# Reshaping a minibinder against an anti-sigma factor antagonist

The surface this binder covers is a largely hydrophobic stretch of helices and adjoining loops, with charged side chains around its rim. It belongs to an anti-sigma factor antagonist from Desulfovibrionaceae.

Target sequence: MAEERIKISDGILTLKCGKEVTIETIYEFKSKIEKDSESADVNIIVADLSEAQFLDSSGIGFLVSLNSRLKSLNKNMYLLKPSEQICKTLELVRLISFFNIIEDERELP

Starting binder: QSIKDMTLEEIEEILKDFLEENGFDAEEYDDLIEGDAEFIQDLVKELDVDLTIEDLLEFFESMFKFYLQ

Predicted structure:
């Protein structure tokens, strides 16, 4: 179900993305992510891309906007396990260094 | 060629020309063209990212190829 894609535990909000990260696939939980990520109880946000095979411009735009907003609140967002293809897409638009990219949850602070 | 000072319309025209040069009817892909152009312009202006026309076309081609699947 859609609510299984958003989990909050120990100050960490995790969004588990599906195969395609587009505005259409994140639409139903976008408002909840934005609201929950601003909660005083959440300091780390993880976009879990381990199942993601494709990321389009609208999906990138969402992640950029979310990352920027969270930085303004002194919170940190991480991209977990992006595929080689997704990393290449981010590199094409000079965003690879914009995000905190990790390969394992143990890399979280 | 940097796209830093281009208008949204100029970026859209580059993408439309790219599709037409490759045998596609750009009018069939207006939503993709507009969405990618807006994303790129926002990226360049809001994050001060420096992209060339070649970067733009490579990114768009990657989006377009997936769109066709």
């Amino acid at each position: 179900m859609a609510e299984e894609r958003i989990k909050i535990s120990d100050g960490i909000l995790t969004l588990k993305c599906g195969k395609e990260v587009t505005i259409e696939t994140i639409y139903e939980f976008k408002s909840k992510i934005e609201k929950d990520s601003e909660s005083a109880d959440v300091n780390i946000i993880v976009a879990d891309l381990s199942e993601a095979q494709f990321l389009d411009s609208s999906g990138i735009g969402f992640l950029v906007s979310l990352n920027s907003r969270l930085k303004s609140l002194n919170k940190n967002m991480y991209l977990l396990k992006p595929s080689e293809q997704i990393c290449k897409t981010l590199e094409l638009v000079r965003l690879i260094s914009f995000f905190n990219i990790i390969e394992d949850e143990r890399e979280l602070p | 060629q940097s796209i830093k000072d281009m208008t949204l319309e100029e970026i859209e025209e580059i993408l439309k020309d790219f599709l037409e040069e490759n045998g596609f009817d750009a009018e069939e892909y207006d939503d993709l063209i507009e969405g990618d152009a807006e994303f790129i312009q926002d990226l360049v202006k809001e994050l001060d990212v420096d992209l060339t026309i070649e970067d733009l076309l490579e990114f768009f081609e990657s989006m377009f190829k997936f769109y066709l699947q």

The 69-residue binder meets the target with its second and third helices and the loop between them. All structures here are predicted, and every outcome is computed from them rather than measured. Substitutions are always in the binder, and each design is compared with the best so far, called the working design.

## Leucine 15 to methionine, aspartate 42 to tryptophan

Neither Leu15 in the first helix nor Asp42 in the second makes steady contact with the target. The pair is predicted to be tolerated, and the working design stays.

Trp42 reaches the target's Gly61 and Val64, while Met15 remains out of contact. Meanwhile, binder Phe39 loses target Gly61 and binder Leu47 loses target Phe98, which may cancel the gain.

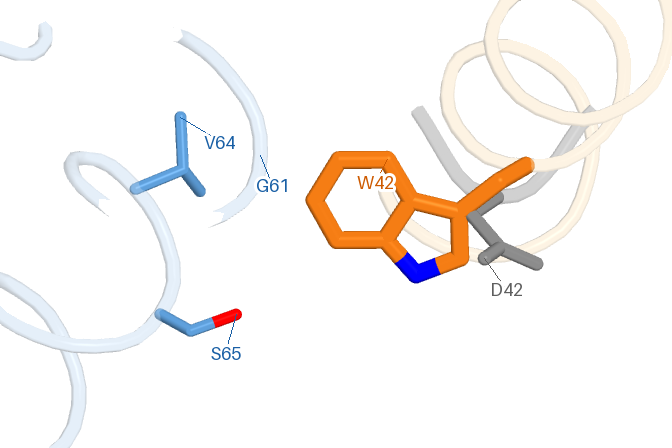
Aspartate 42 to tryptophan near Gly61, Val64 and Ser65, with the old side chain gray, the new one orange and target residues blue. In every panel, a dashed line is a polar contact in that particular model; a bond that most other predictions lack is treated as absent in the text.

## Leucine 43 to tyrosine, glutamate 58 to leucine

Leu43, in the second helix, rests on the target's Val93 and Leu95. Glu58, in the third, lies against target Leu92. This design underperforms badly in silico and is dropped.

Leu58 keeps its predecessor's contact. Tyr43 still meets Leu95 but trades packing on Val93 for a hydrogen bond to its backbone. A bulky, polar-tipped ring may suit this greasy spot poorly, though either substitution could be responsible.

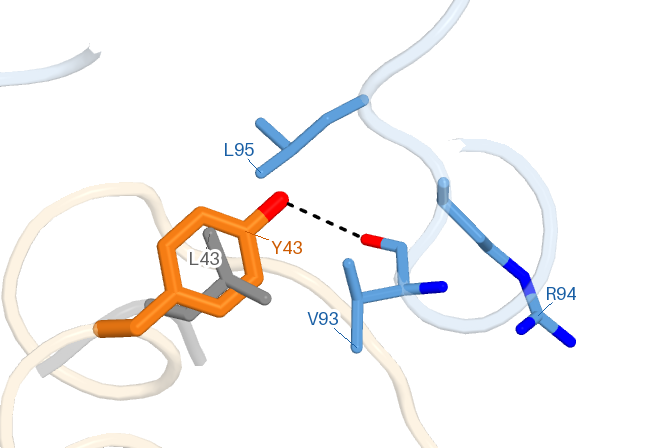
Leucine 43 to tyrosine beside target Val93, Arg94 and Leu95.

## Aspartate 55 to lysine, phenylalanine 66 to glutamine

In the third helix, Asp55 forms a salt bridge with target Arg94, and Phe66 lies on target Glu20 and Phe54. Predicted affinity is essentially unchanged, so neither substitution is kept.

Lys55 gives up the bridge and only grazes target Leu92, while Gln66 retains Phe54. Apparently neither the bridge nor a ring at 66 is essential.

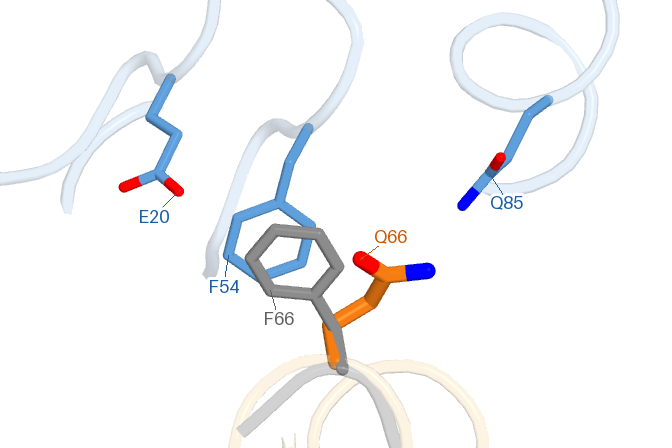
Phenylalanine 66 to glutamine, with target Glu20, Phe54 and Gln85.

## Phenylalanine 39 to tyrosine, leucine 43 to valine

Phe39, in the second helix, covers the target's Ser57, Ile60 and Gly61, one turn from where Leu43 meets Val93 and Leu95. The design comes out far behind in the prediction and is discarded.

No reliable binding arrangement emerges. Tyrosine may bury an unpartnered hydroxyl, and valine may be too short to fill leucine's place.

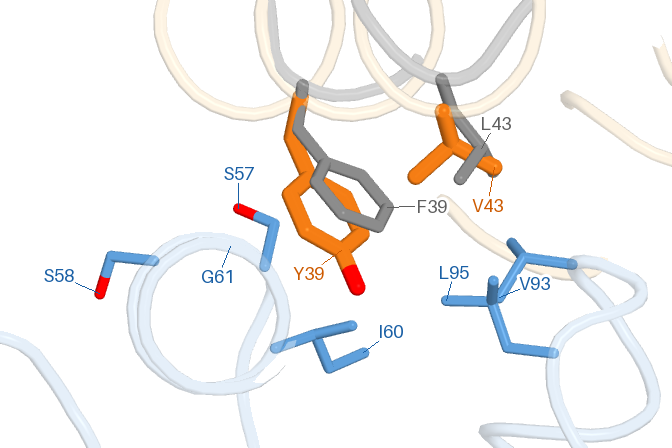
Phenylalanine 39 to tyrosine and leucine 43 to valine, overlaid on the earlier pose near target Ser57, Ile60, Gly61, Val93 and Leu95.

## Aspartate 50 to tyrosine, glutamate 58 to lysine

Asp50, in the loop, only brushes target Arg94, while Glu58 leans on target Leu92. The prediction shows no real difference, and the working design stands.

Both contacts persist. Since position 58 accepts a charge reversal, its contact probably depends on the side chain's hydrocarbon stem more than its tip.

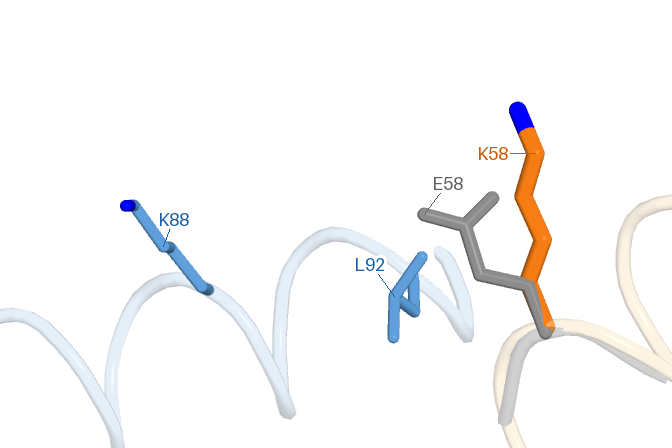
Glutamate 58 to lysine next to target Lys88 and Leu92.

## Phenylalanine 39 to tyrosine, glutamate 58 to methionine

Phe39 sits over the target's Ser57, Ile60 and Gly61, and Glu58 touches its Leu92. This combination is predicted to be severely damaging and goes no further.

The binder cannot be placed with confidence. Both designs carrying Tyr39 have lost their pose, which casts suspicion on the hydroxyl, although each includes another substitution.

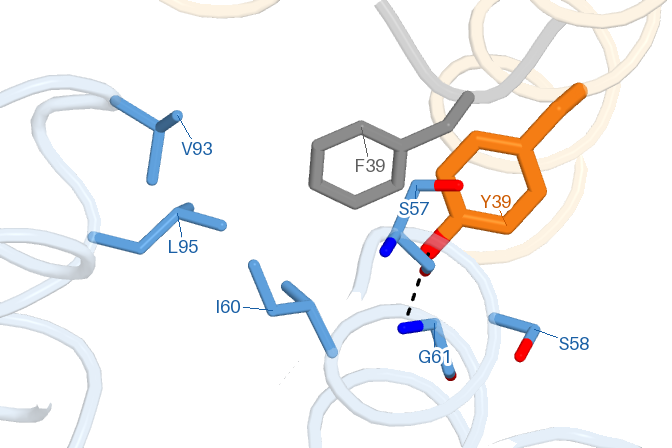
Phenylalanine 39 to tyrosine among target Ser57, Ile60, Gly61, Val93 and Leu95.

## Aspartate 42 to tryptophan, valine 49 to isoleucine, serine 62 to valine

Asp42 has no steady partner, Val49 in the loop contacts target Arg94, and Ser62 in the third helix skims target Phe54 and Thr89. Predicted affinity is higher, and this becomes the working design, with all three substitutions.

Trp42 settles on target Val64, Ile49 adds target Leu95, and Val62 also grazes target Leu92. Binder Leu47 loses target Phe98. Broader hydrophobic coverage is the likely benefit, but no single substitution can claim it, and Trp42 brought no net gain when paired with Met15.

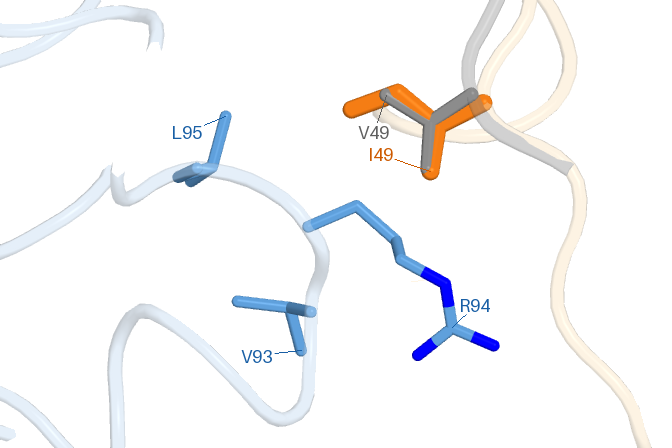
Valine 49 to isoleucine beside target Val93, Arg94 and Leu95.

## Leucine 51 to glutamine, aspartate 55 to valine

Leu51, in the loop, nestles against the target's Val93 and Arg94, and Asp55 pairs with that arginine's charge. The design falls far behind in the prediction and is set aside.

It has no dependable pose. Losing the salt bridge was tolerated earlier, so a polar amide in leucine's hydrophobic place is the likelier cause, though valine could also disturb the helix.

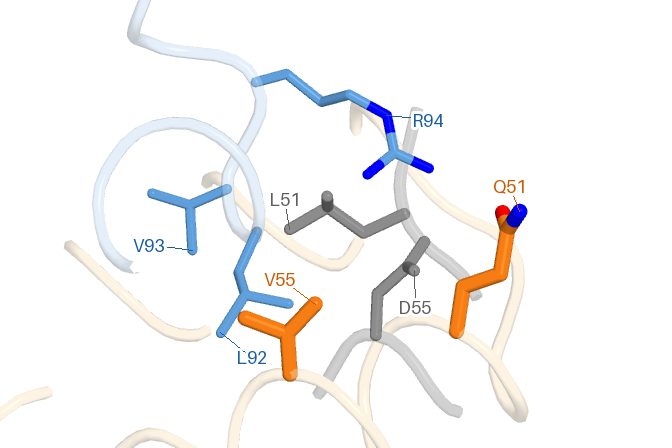
Leucine 51 to glutamine and aspartate 55 to valine, overlaid on the earlier pose by target Leu92, Val93 and Arg94.

## Leucine 43 to phenylalanine, leucine 47 to phenylalanine, leucine 51 to asparagine

All three leucines lie near the same target patch. Leu43 contacts Val93 and Leu95, Leu47 in the second helix now just skims Val64 and Leu95, and Leu51 contacts Val93 and Arg94. Predicted affinity is much lower, and the leucines stay.

The model finds no convincing placement. Crowding at 43 or polarity at 51 would fit the earlier results, leaving the effect of Phe47 unknown.

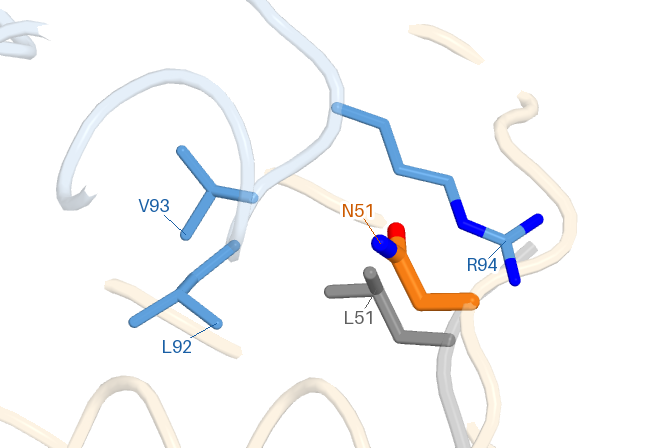
Leucine 51 to asparagine near target Leu92, Val93 and Arg94.

## Leucine 51 to methionine, phenylalanine 66 to tryptophan

Leu51 lies on the target's Val93 and Arg94, while Phe66 at this stage contacts only its Phe54. Computationally the pair is tolerated, but it is not adopted.

Met51 preserves both contacts, consistent with a need for hydrophobic character there. Trp66 spreads over the target's Lys19, Glu20 and Phe54 and hydrogen-bonds to Glu20. Elsewhere, binder Asp50 gains a backbone hydrogen bond with Arg94, and binder Phe59 reaches target Leu92. These additions bring no clear predicted benefit.

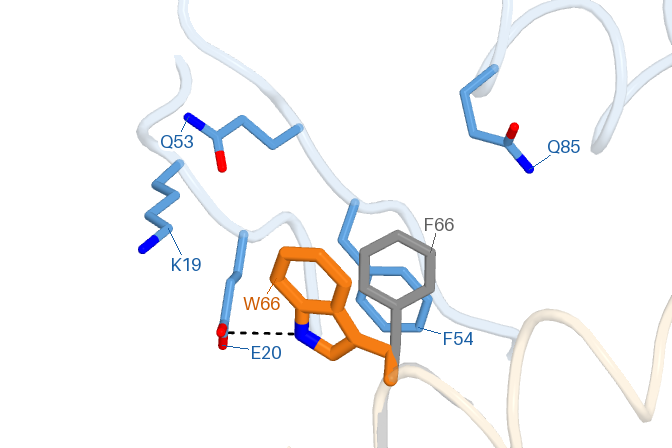
Phenylalanine 66 to tryptophan, with target Lys19, Glu20 and Phe54.

## Phenylalanine 39 to methionine, isoleucine 49 to lysine

Phe39 spans the target's Ser57, Ile60 and Gly61, and Ile49 covers its Arg94 and Leu95. The design underperforms in silico and is not retained.

Met39 no longer reaches Gly61. Lys49 stays on Arg94 and hydrogen-bonds to its backbone, but abandons Leu95 and brings two positive charges together. Reduced packing at either position could explain the decline.

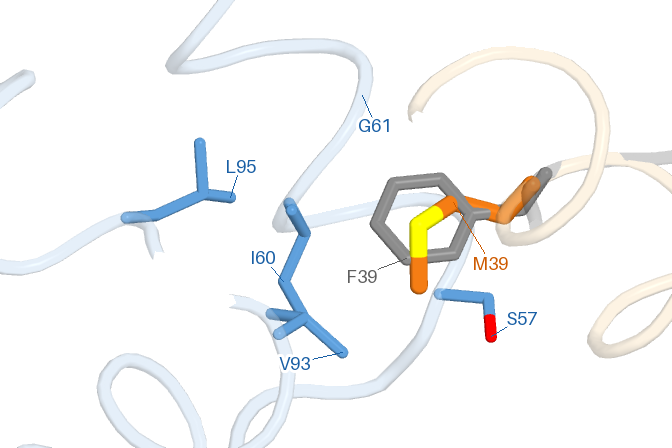
Phenylalanine 39 to methionine near target Ser57, Ile60 and Gly61.

## Glycine 35 to asparagine, aspartate 36 to asparagine

In the second helix, Gly35 lightly touches target Ser57 and Asp36 hydrogen-bonds to it. Predicted affinity holds level, leaving the working design as it is.

The two asparagines reproduce these contacts, suggesting that the hydrogen bond does not need a negative charge.

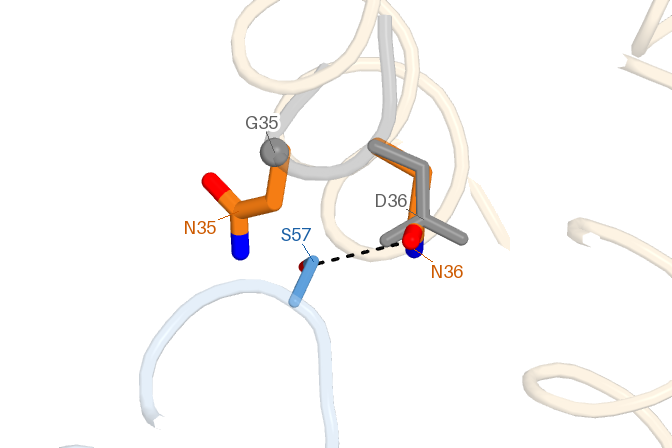
Glycine 35 and aspartate 36, each changed to asparagine, beside target Ser57.

## Methionine 63 to glutamine, phenylalanine 66 to histidine

Met63, in the third helix, rests on the target's Phe54 and Asp56, and Phe66 shares Phe54. The design comes out about even in the prediction and is not taken forward.

The packing survives. Gln63 adds hydrogen bonds to the backbone of target Leu55 and Ser57, and His66 adds one to target Glu20. These may merely repay the cost of drawing polar groups away from water.

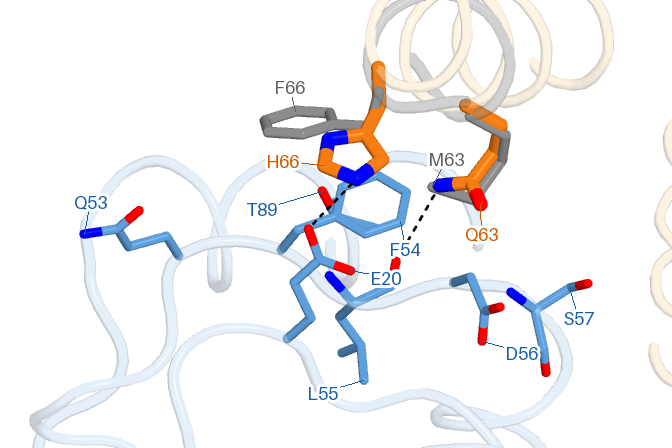
Methionine 63 to glutamine and phenylalanine 66 to histidine, with target Glu20, Phe54, Leu55, Asp56 and Ser57.

## Phenylalanine 39 to tryptophan, isoleucine 49 to alanine, glutamate 58 to aspartate

Phe39 contacts the target's Ser57, Ile60 and Gly61, Ile49 its Arg94 and Leu95, and Glu58 its Leu92. Together the substitutions are predicted to be highly damaging, and none is kept.

Ala49 loses steady contact, while Asp58 holds Leu92. Trp39 adds target Val93 and a hydrogen bond to the Ser57 backbone. Binder Leu47 gains target Leu95 and Phe98, and binder Met63 gains Ser57. The added contacts don't explain the result. A gap at 49 or strain from the larger ring might.

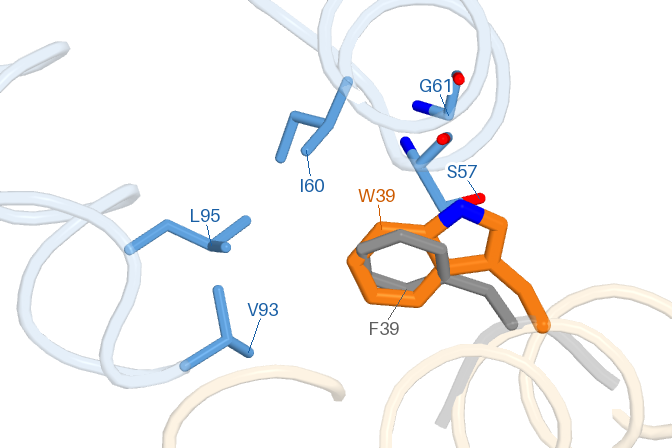
Phenylalanine 39 to tryptophan amid target Ser57, Ile60, Gly61 and Val93.

## Leucine 43 to aspartate, aspartate 50 to arginine

Leu43 sits on the target's Val93 and Leu95, whereas Asp50 hardly meets its Arg94. Computed affinity is far lower, and the working design remains.

No trustworthy pose is found. Burying a carboxylate against hydrophobic side chains is probably the larger penalty, though Arg50 might also repel Arg94.

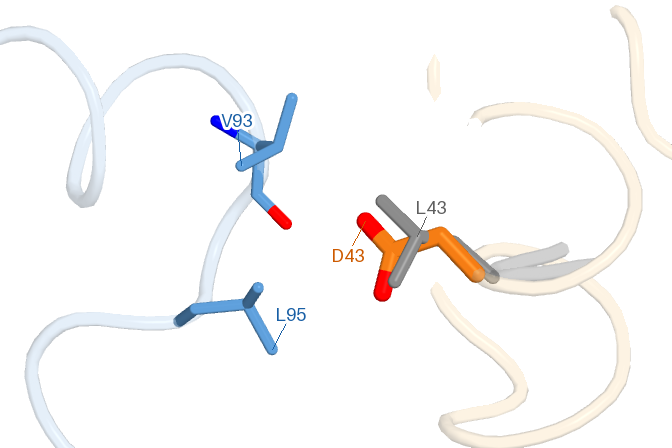
Leucine 43 to aspartate, overlaid on the earlier pose against target Val93 and Leu95.

## Tryptophan 42 to phenylalanine, methionine 63 to glutamine, phenylalanine 66 to histidine

Trp42 lies on target Val64, Met63 on target Phe54 and Asp56, and Phe66 on Phe54. The trio is predicted to be tolerated, without displacing the working design.

Phe42 keeps Val64, and Gln63 and His66 form the same hydrogen bonds as before. That pair was already neutral, so the smaller ring seems sufficient at 42.

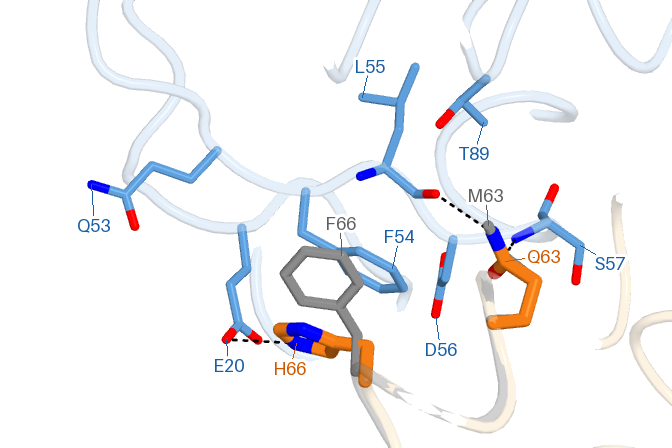
Methionine 63 to glutamine and phenylalanine 66 to histidine around target Glu20, Phe54, Leu55, Asp56 and Ser57.

## Leucine 47 to tyrosine, phenylalanine 66 to histidine

Leu47 makes only glancing contact with the target's Val64 and Leu95, and Phe66 rests on its Phe54. This design outperforms the working design in silico, and both substitutions are kept.

Tyr47 lays its ring against the target's Val64 and Phe98 and hydrogen-bonds to its Ser68, so both the ring and the polar group find partners. His66 keeps Phe54 and bonds to target Glu20. Earlier designs with His66 were neutral, which points toward Tyr47, although it is never tested alone.

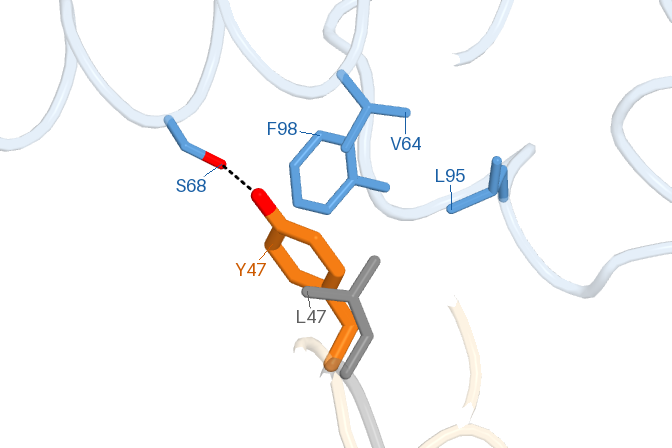
Leucine 47 to tyrosine, with target Val64, Ser68, Leu95 and Phe98.

## The resulting binder

That last design is the best overall. It carries Trp42, Tyr47, Ile49, Val62 and His66, comes out ahead of the starting binder in the prediction, and has a confidently modelled interface.

Final binder: QSIKDMTLEEIEEILKDFLEENGFDAEEYDDLIEGDAEFIQWLVKEYDIDLTIEDLLEFFEVMFKHYLQ

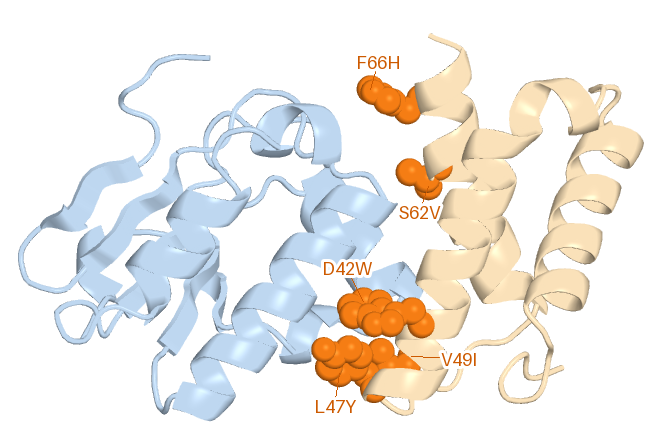
The final complex, with the target pale blue, the binder pale orange and side chains that differ from the start as orange spheres.

## What this target wants

The predictions favor a closely fitted hydrophobic center: binder Phe39 over target Ile60 and Gly61, Leu43 on target Val93 and Leu95, and leucine or methionine at 51 against target Val93 and Arg94. Binder Phe59 also spans this center but is never varied.

Around it, they favor wider coverage, with an aromatic ring at binder position 42 on target Val64, isoleucine at 49 reaching target Leu95, and tyrosine at 47 bridging target Phe98 and Ser68. Valine at 62 accompanies one gain, though its own share is unknown.

The rim looks more forgiving. Binder positions 36, 55, 58, 63 and 66 each accept a different polar residue, and extra hydrogen bonds there do not reliably raise predicted affinity.

The predictions argue against replacing Phe39 or Leu43, putting a polar side chain at 51, or giving up the hydrophobic reach of 49. Each warning comes from combined substitutions, so the recurring pattern is firmer than the blame on any one residue.